Sequence changes in a minibinder against bacterial single-stranded DNA-binding protein

The target is a bacterial single-stranded DNA-binding protein: MLNRVILIGRLTRDPEVRFLPSGIQVTSLSIAVSRNFKDKNGEWREETSFFDIESYGKLAERVGSQLSKGYQILIEGSLRQDRWESSSGEKRSKVKIVADRIALLGKPGDRNTKSTSTDEDLDIPVEDFESDEDIPF

The starting design is an 84-residue minibinder: GPEEEAFREFARRIRAAFRRLFNFIVRMVRWMNRTGDDSYMGMLERMLFEANAVAASGDPEELGRFERELAAAERELERLERAQ

Structure prediction before any mutation:
């Protein structure tokens, strides 16, 4: 089954960095994604959604050190659903996006400044799909 | 089987299209930021929506249409970059 998503969004807060027991870095991002669409009446509407993004390894290291609240990024990755039970026995679930690629598109305030930008490309290619290094399942 | 092979081929093509779209979006947004012209953001939003919809549908004909649209958008950006 194919599981791919590609999104543009802005960070709602600074990245949150943590480490797995293996020592692998995990960087979590929260992004706001807006879309405009024409409703059945022909009127333009805006809808904003919030997504949790996780990144691992070398990608996590770069995004954790280089991104900040308000940065606009492009993400390509896949959906993952985590399920667990709370301490009170409630069944919980959460959908997140596991990023394969992230690129910095812009910083807050760039829009009105003519930029001679040599913006660093945060696109850290994982040259291959990470099937060999992924946790199975 | 032939159905598994067709699905693997579709998946390979969609991954390639997503990578190509990713690169195009980076270039287009950087051009818009550089020039101050943000009039193409609607096009990018539509292309993102279409790409995700094509991936979800599994329809090779829709993927072909999307690939042609992406190629046209890439050519237009090349013209815009030369004009500045």
């Amino acid at each position: 089954m194919l599981n791919r998503v590609i999104l543009i969004g802005r960070l709602t807060r600074d990245p949150e960095v943590r480490f797995l027991p293996s020592g692998i870095q995990v960087t979590s991002l929260s992004i706001a994604v807006s879309r405009n669409f024409k409703d059945k009446n022909g009127e333009w509407r805006e809808e904003t959604s919030f997504f949790d993004i996780e990144s691992y390894g070398k990608l996590a290291e770069r995004v954790g050190s280089q991104l900040s609240k308000g940065y606009q990024i492009l993400i390509e990755g896949s959906l993952r659903q985590d399920r667990w039970e709370s301490s009170s026995g409630e069944k919980r679930s959460k959908v997140k996006i596991v990023a394969d690629r992230i690129a910095l598109l812009g910083k807050p305030g760039d829009r009105n400044t003519k930029s001679t930008s040599t913006d660093e490309d945060l696109d850290i290619p994982v040259e291959d799909f990470e099937s060999d290094e992924d946790i199975p399942f | 089987g032939p159905e598994e092979e067709a699905f693997r081929e579709f998946a390979r093509r969609i991954r390639a299209a997503f990578r190509r779209l990713f690169n195009f979006i980076v270039r287009m947004v950087r051009w818009m930021n550089r020039t101050g012209d943000d009039s193409y953001m609607g096009m990018l939003e539509r292309m993102l929506f279409e790409a995700n919809a094509v991936a979800a549908s599994g329809d090779p004909e829709e993927l072909g249409r999307f690939e042609r649209e992406l190629a046209a958008a890439e050519r237009e950006l090349e013209r815009l970059e030369r004009a500045q």

All structures and binding outcomes described here are computed predictions, not measurements.

1. The first step changes N to E at position 23, in the binder's first helix, where the asparagine forms a hydrogen bond to target R101. The model estimates that binding is about the same, so the starting design remains the parent sequence, the best design so far and the basis of the next step. Although glutamate can pair with arginine, E23 finds no lasting partner on the target. The original hydrogen bond therefore seems to contribute little.

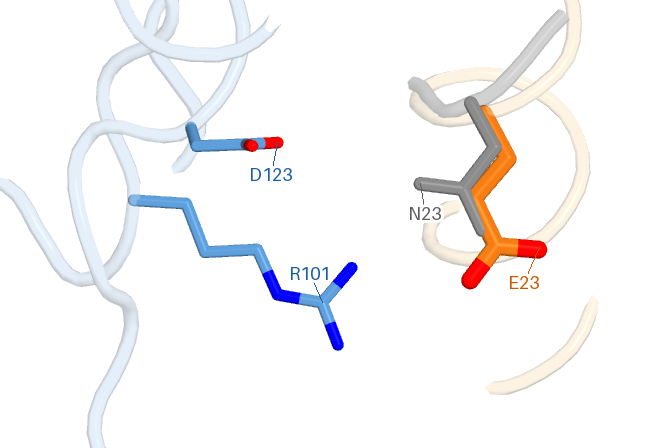
N to E at position 23 with target R101 and D123; in the close-ups, the old side chain is gray, the new one orange and target residues blue. Dashes in these pictures mark polar contacts in a single prediction; only those that persist from model to model count as bonds in the text.

2. Next comes I to V at position 14, a first-helix residue that rests against target L2. Predicted affinity improves over the parent sequence, and V14 is carried forward. Valine still touches L2, and binder A11 now does too. Being one carbon smaller, valine may let the target leucine settle more closely against the helix.

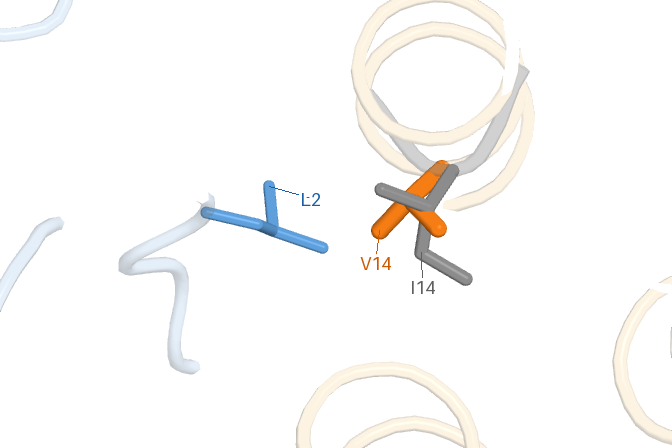
I to V at position 14, beside target L2.

3. This step combines F to M at position 18 with N to E at position 23. In the parent sequence, F18 lies against target R4, V5 and I6, and N23 hydrogen-bonds to target R101. Engineered in together, the changes are predicted to tighten binding, and both are kept. M18 touches target R4 and I6, and E23 now forms a salt bridge with R101. Binder L48 also reaches target L7, while binder R19 loses a salt bridge to target E130. A flexible methionine may fit the target strand more easily while the new charge pair steadies the helix, but neither change can be given the credit alone.

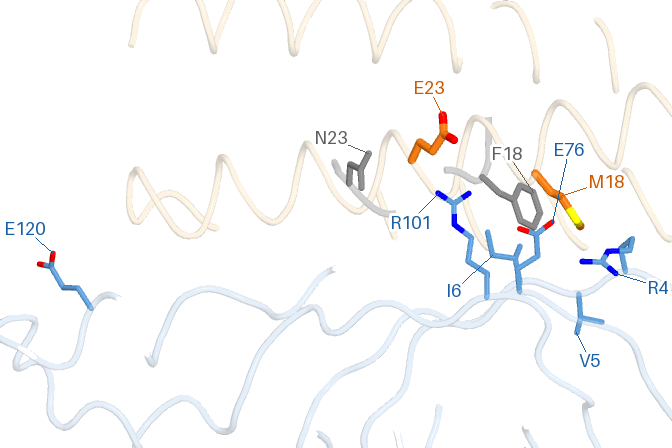
F to M at position 18 and N to E at position 23, with target R4, V5, I6, E76 and R101.

4. Here E to P at position 23 accompanies N to D at position 52. E23 pairs with target R101, and N52, in the second helix, hydrogen-bonds to the backbone of target I6. In the prediction, the variant looks like a far worse binder than the parent sequence, and it is set aside. The model cannot place it reliably on the target, so there are no new contacts to inspect. Either change could be responsible: proline tends to break a helix, and aspartate lacks the amide group with which asparagine donates hydrogen bonds.

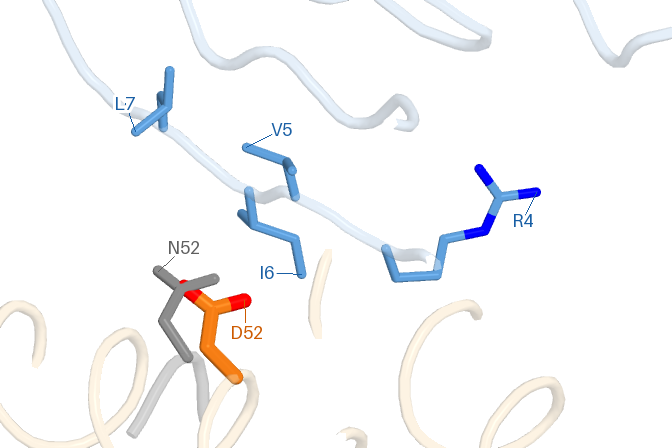
N to D at position 52, with target R4, V5, I6 and L7.

5. The next pair is V to F at position 14 and N to W at position 52, replacing the residues that meet target L2 and the backbone of target I6. By the model's estimate, this variant should bind far less tightly than the parent sequence, which is retained. F14 has no consistent contact, and W52 only grazes target L2. The binder shifts: its F7 leaves target M1 and L2 and its R15 leaves target R4, while the later part of the first helix picks up target Q72, L104 and L105. One or both large rings probably crowd the binder away from the start of the target chain.

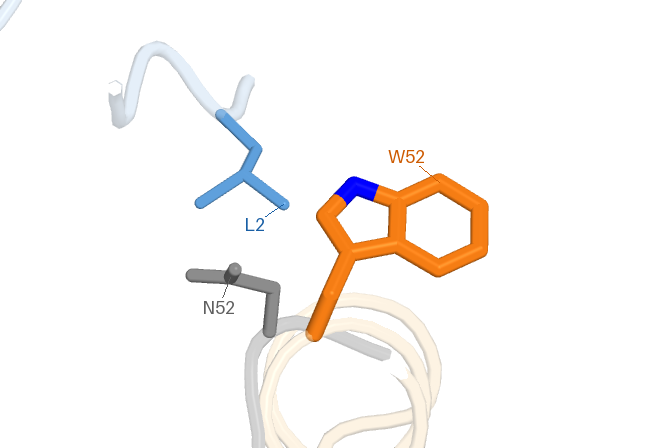
N to W at position 52 with target L2, the parent binder overlaid on the variant's pose.

6. The change is F to G at position 22, where the first-helix phenylalanine sits among target I6, L74, E76, R101, I102 and A103. With this change, computed binding goes down sharply, so F22 stays. Glycine makes only glancing contact with target I6, L74 and E76. Binder V26 gains target L105, but the losses include the bridge from binder E23 to R101 and the contact of binder I25 with L74. Removing the ring probably leaves a hollow in the middle of the interface, and glycine may also weaken the helix.

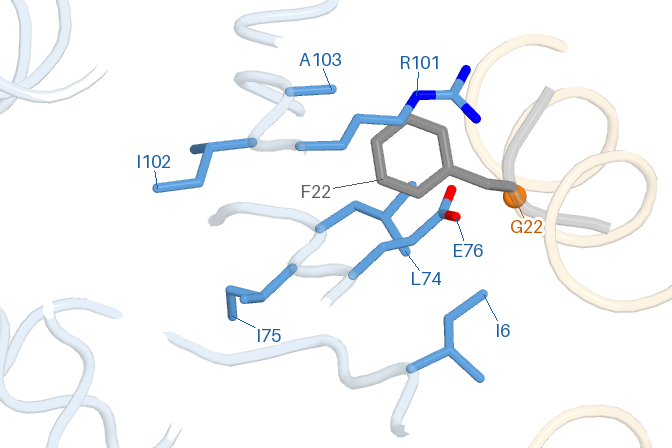
F to G at position 22, among target I6, L74, E76, R101, I102 and A103.

7. This step makes N to M at position 52 alone, replacing the hydrogen-bond partner of the target I6 backbone. The model estimates that binding is greatly diminished, and the parent sequence stands. M52 lies against target R4 and F137 in a shifted pose, with binder F7 and V14 both parted from target L2. Methionine cannot reproduce the amide's hydrogen bonding, which suggests that the backbone bond helps fix the binder's position.

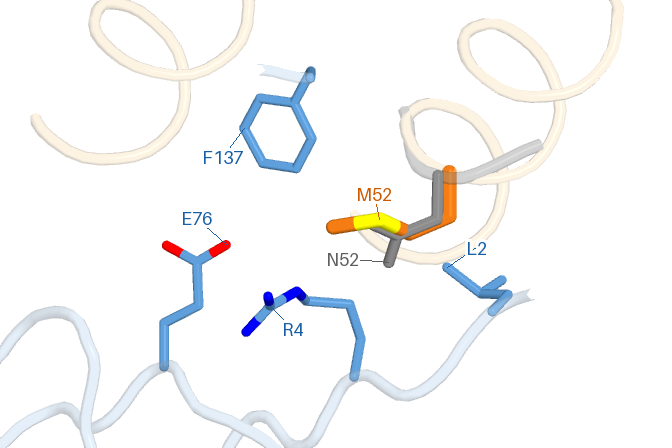
N to M at position 52 with target L2, R4, E76 and F137, the parent binder overlaid on the variant's pose.

8. In the first helix, A to G at position 11 removes a methyl group that touches target L2. Predicted affinity declines from that of the parent sequence, and A11 is kept. G11 scarcely reaches L2, and binder I25 loses its contact with target I8. Even a methyl group appears to supply useful packing here, and alanine's greater preference for a helix may matter as well.

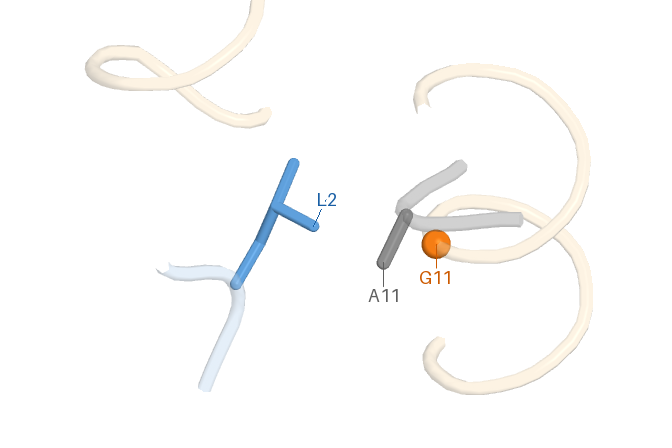
A to G at position 11, beside target L2.

9. The change N to V at position 52 puts a compact, branched side chain in place of the amide bonded to the target I6 backbone. Engineered into the parent sequence, it is predicted to loosen binding greatly, and it is not adopted. No dependable arrangement of the complex emerges. Valine is close to asparagine in size, so bulk alone is unlikely to explain the results at this position. Every replacement tried lacks the side-chain amide.

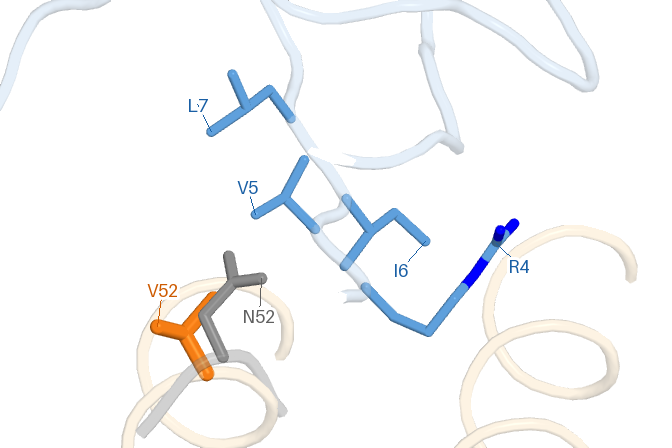
N to V at position 52 with target R4, V5, I6 and L7, the variant overlaid on the parent's pose.

10. This step joins M to F at position 18 with F to W at position 22. M18 touches target R4 and I6, and F22 occupies the patch around target I6, L74 and A103. As modelled, the variant looks like a much worse binder than the parent sequence, and neither change is kept. F18 meets target R4, I6 and E76, while W22 keeps most of the old ring's neighbors but exchanges target I6 for I75. These contacts do not explain so large a decline. Tryptophan may be too bulky, although its effect is not isolated here.

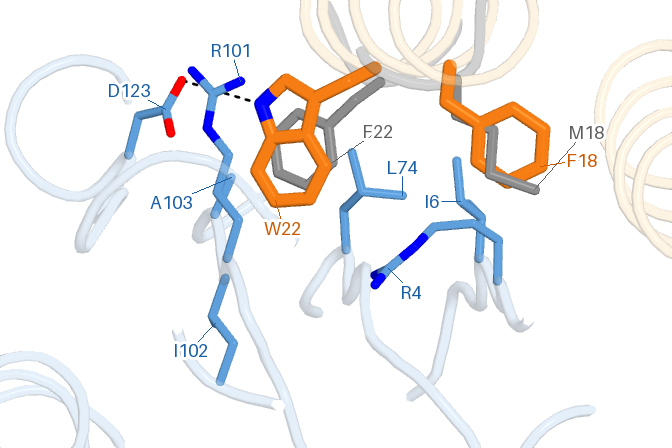
F to W at position 22 and M to F at position 18 with target R4, I6, L74, R101, I102 and A103, the parent binder overlaid on the variant's pose.

11. Two widely separated first-helix changes come together: F to S at position 10 and N to L at position 33. F10 rests on target L2, whereas N33 only brushes target L105 and P125. The variant is expected to bind far less tightly, so the parent sequence is unchanged. S10 makes no stable contact, L33 merely skims target L105, D110 and R111, and binder L48 loses target L7. Loss of the aromatic cover over L2 is a plausible cause, but a contribution from L33 cannot be excluded.

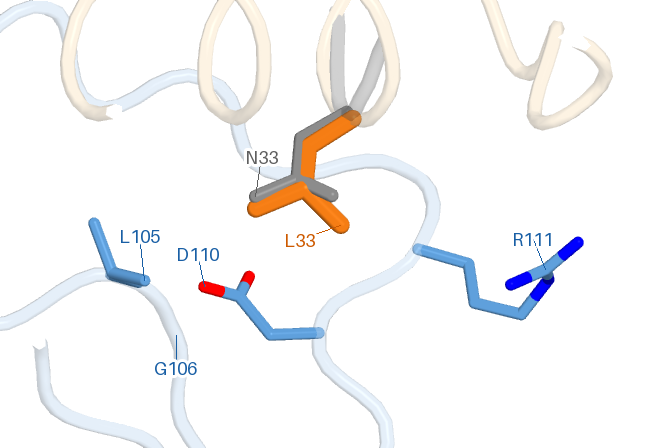
N to L at position 33 with target L105, G106, D110 and R111, the parent binder overlaid on the variant's pose.

12. The change F to E at position 22 substitutes an acid for the ring that touches target I6, L74, E76, R101, I102 and A103. Make this change, and predicted binding falls steeply, so F22 is retained. The model finds no trustworthy placement for the variant. Despite the nearby R101, glutamate would probably bury a charge among nonpolar groups and beside the acidic E76. Like glycine, it also lacks the ring's broad packing surface.

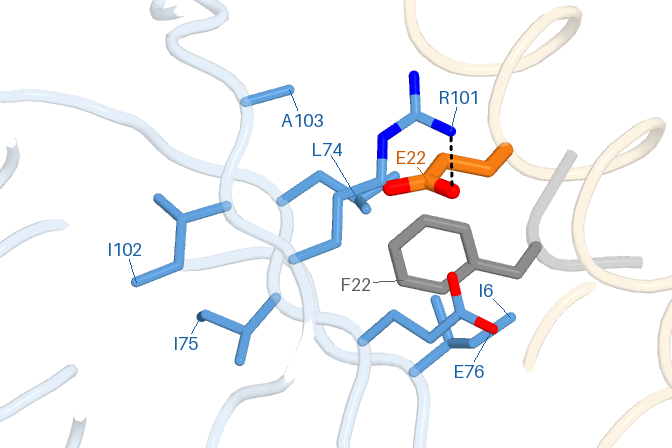
F to E at position 22, among target I6, L74, E76, R101, I102 and A103.

13. Next, V to M at position 14 lengthens a side chain that meets target L2. The model estimates that this diminishes binding, and V14 stays. Methionine still touches L2, while binder R30 gains target V126 and binder I25 loses target I8. Isoleucine, valine and methionine all reach L2, yet the smallest ranks highest, suggesting that room is limited. The paired phenylalanine change in step 5 is consistent with this reading.

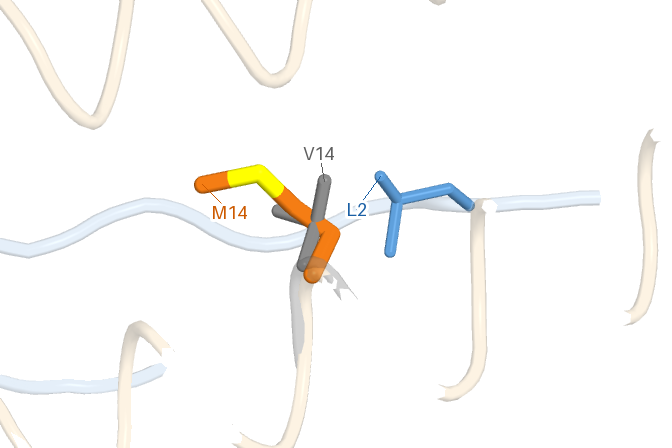
V to M at position 14, beside target L2.

14. In the second helix, L to A at position 48 shortens a residue lying across target I6, L7 and I8. Computed affinity improves over the parent sequence, and A48 is carried forward. Alanine touches only I8, but binder M41 and E45 now join it there, and binder M18 reaches target V5. The smaller side chain probably allows the helix to approach the strand more closely, so that one residue gives up contacts while its neighbors gain them.

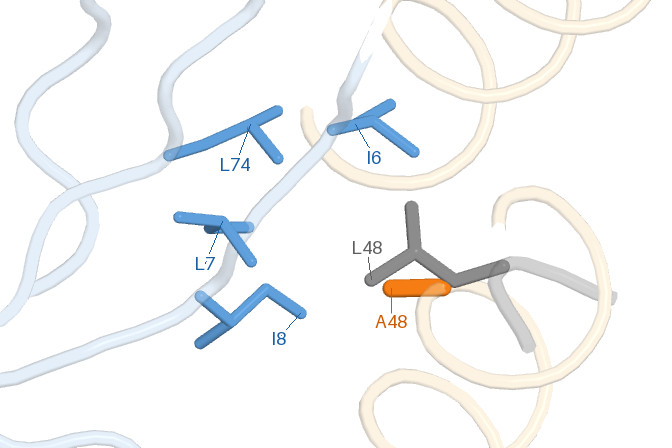
L to A at position 48, with target I6, L7, I8 and L74.

15. The adjacent change, F to M at position 49, replaces a ring that leans on target R35. Engineered into the parent sequence, it is predicted to leave binding about the same, and F49 is kept. M49 lightly touches target V33, and binder N33 gains a hydrogen bond to target R111. Either the contact with R35 matters little or the new bond makes up for it.

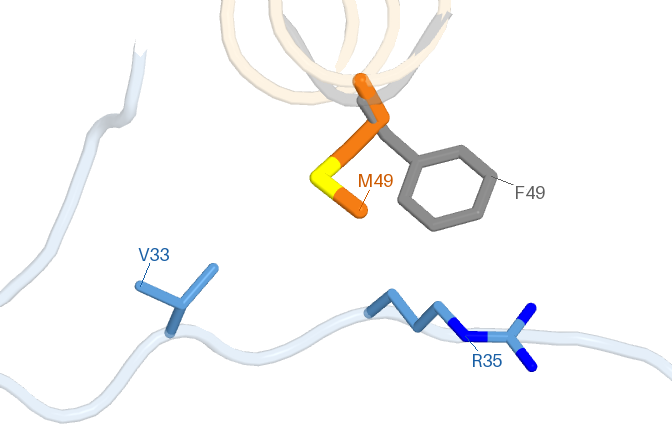
F to M at position 49, with target V33 and R35.

16. This step pairs M to F at position 18 with D to S at position 38. M18 lies along target R4, V5 and I6, and D38, in a binder loop, just reaches target R111. In the model, the variant looks like neither a better nor a worse binder than the parent sequence, which is retained. F18 touches the same residues as methionine, and S38 has no persistent contact. Position 18 seems to accept either hydrophobic side chain in this setting, a further reason not to attribute step 3 to methionine alone.

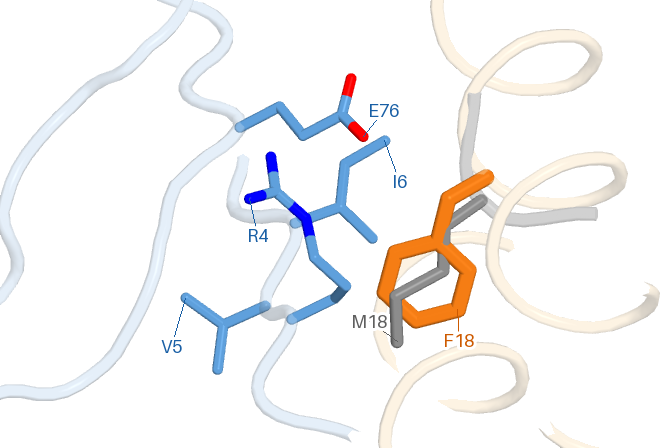
M to F at position 18, with target R4, V5, I6 and E76.

The best design overall is the one from step 14. It carries I to V at position 14, F to M at position 18, N to E at position 23 and L to A at position 48. It is predicted to bind far better than the starting design, and its interface is modelled with confidence.

Its sequence is: GPEEEAFREFARRVRAAMRRLFEFIVRMVRWMNRTGDDSYMGMLERMAFEANAVAASGDPEELGRFERELAAAERELERLERAQ

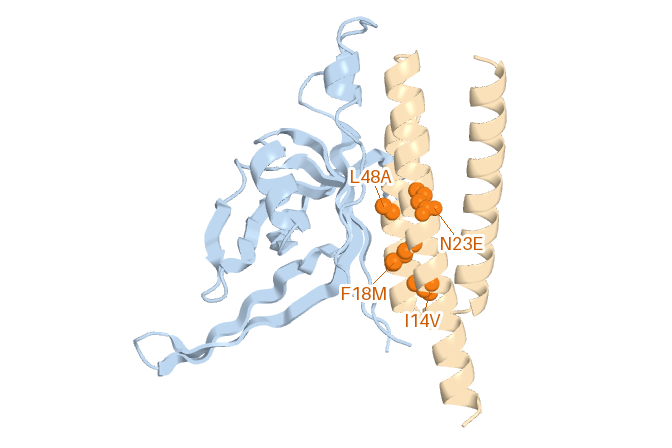
The whole final complex, with the target in pale blue, the binder in pale orange and side chains that differ from the start as orange spheres.

Against this target, the predictions favor a largely hydrophobic face on two helices, with two main anchors. One is phenylalanine at binder position 22, covering the target strands around I6, L74 and A103. The other is asparagine at binder position 52, hydrogen-bonded to the backbone of target I6. Around target L2, the favored arrangement combines the binder's aromatic F7 and F10 with small nonpolar side chains, alanine at 11 and valine at 14. Alanine is also preferred to leucine at binder position 48, facing target I8. Position 18 appears to suit methionine or phenylalanine, and position 49 tolerates either. Glutamate at 23 can pair with target R101, although it brings no predicted gain when introduced alone.

The predictions argue against glycine or an acid at binder position 22, nonpolar replacements at 52, glycine at 11 and side chains larger than valine at 14. Tryptophan at 22 or 52, aspartate at 52, proline at 23, serine at 10 and leucine at 33 also call for caution, though each appears only alongside a second change.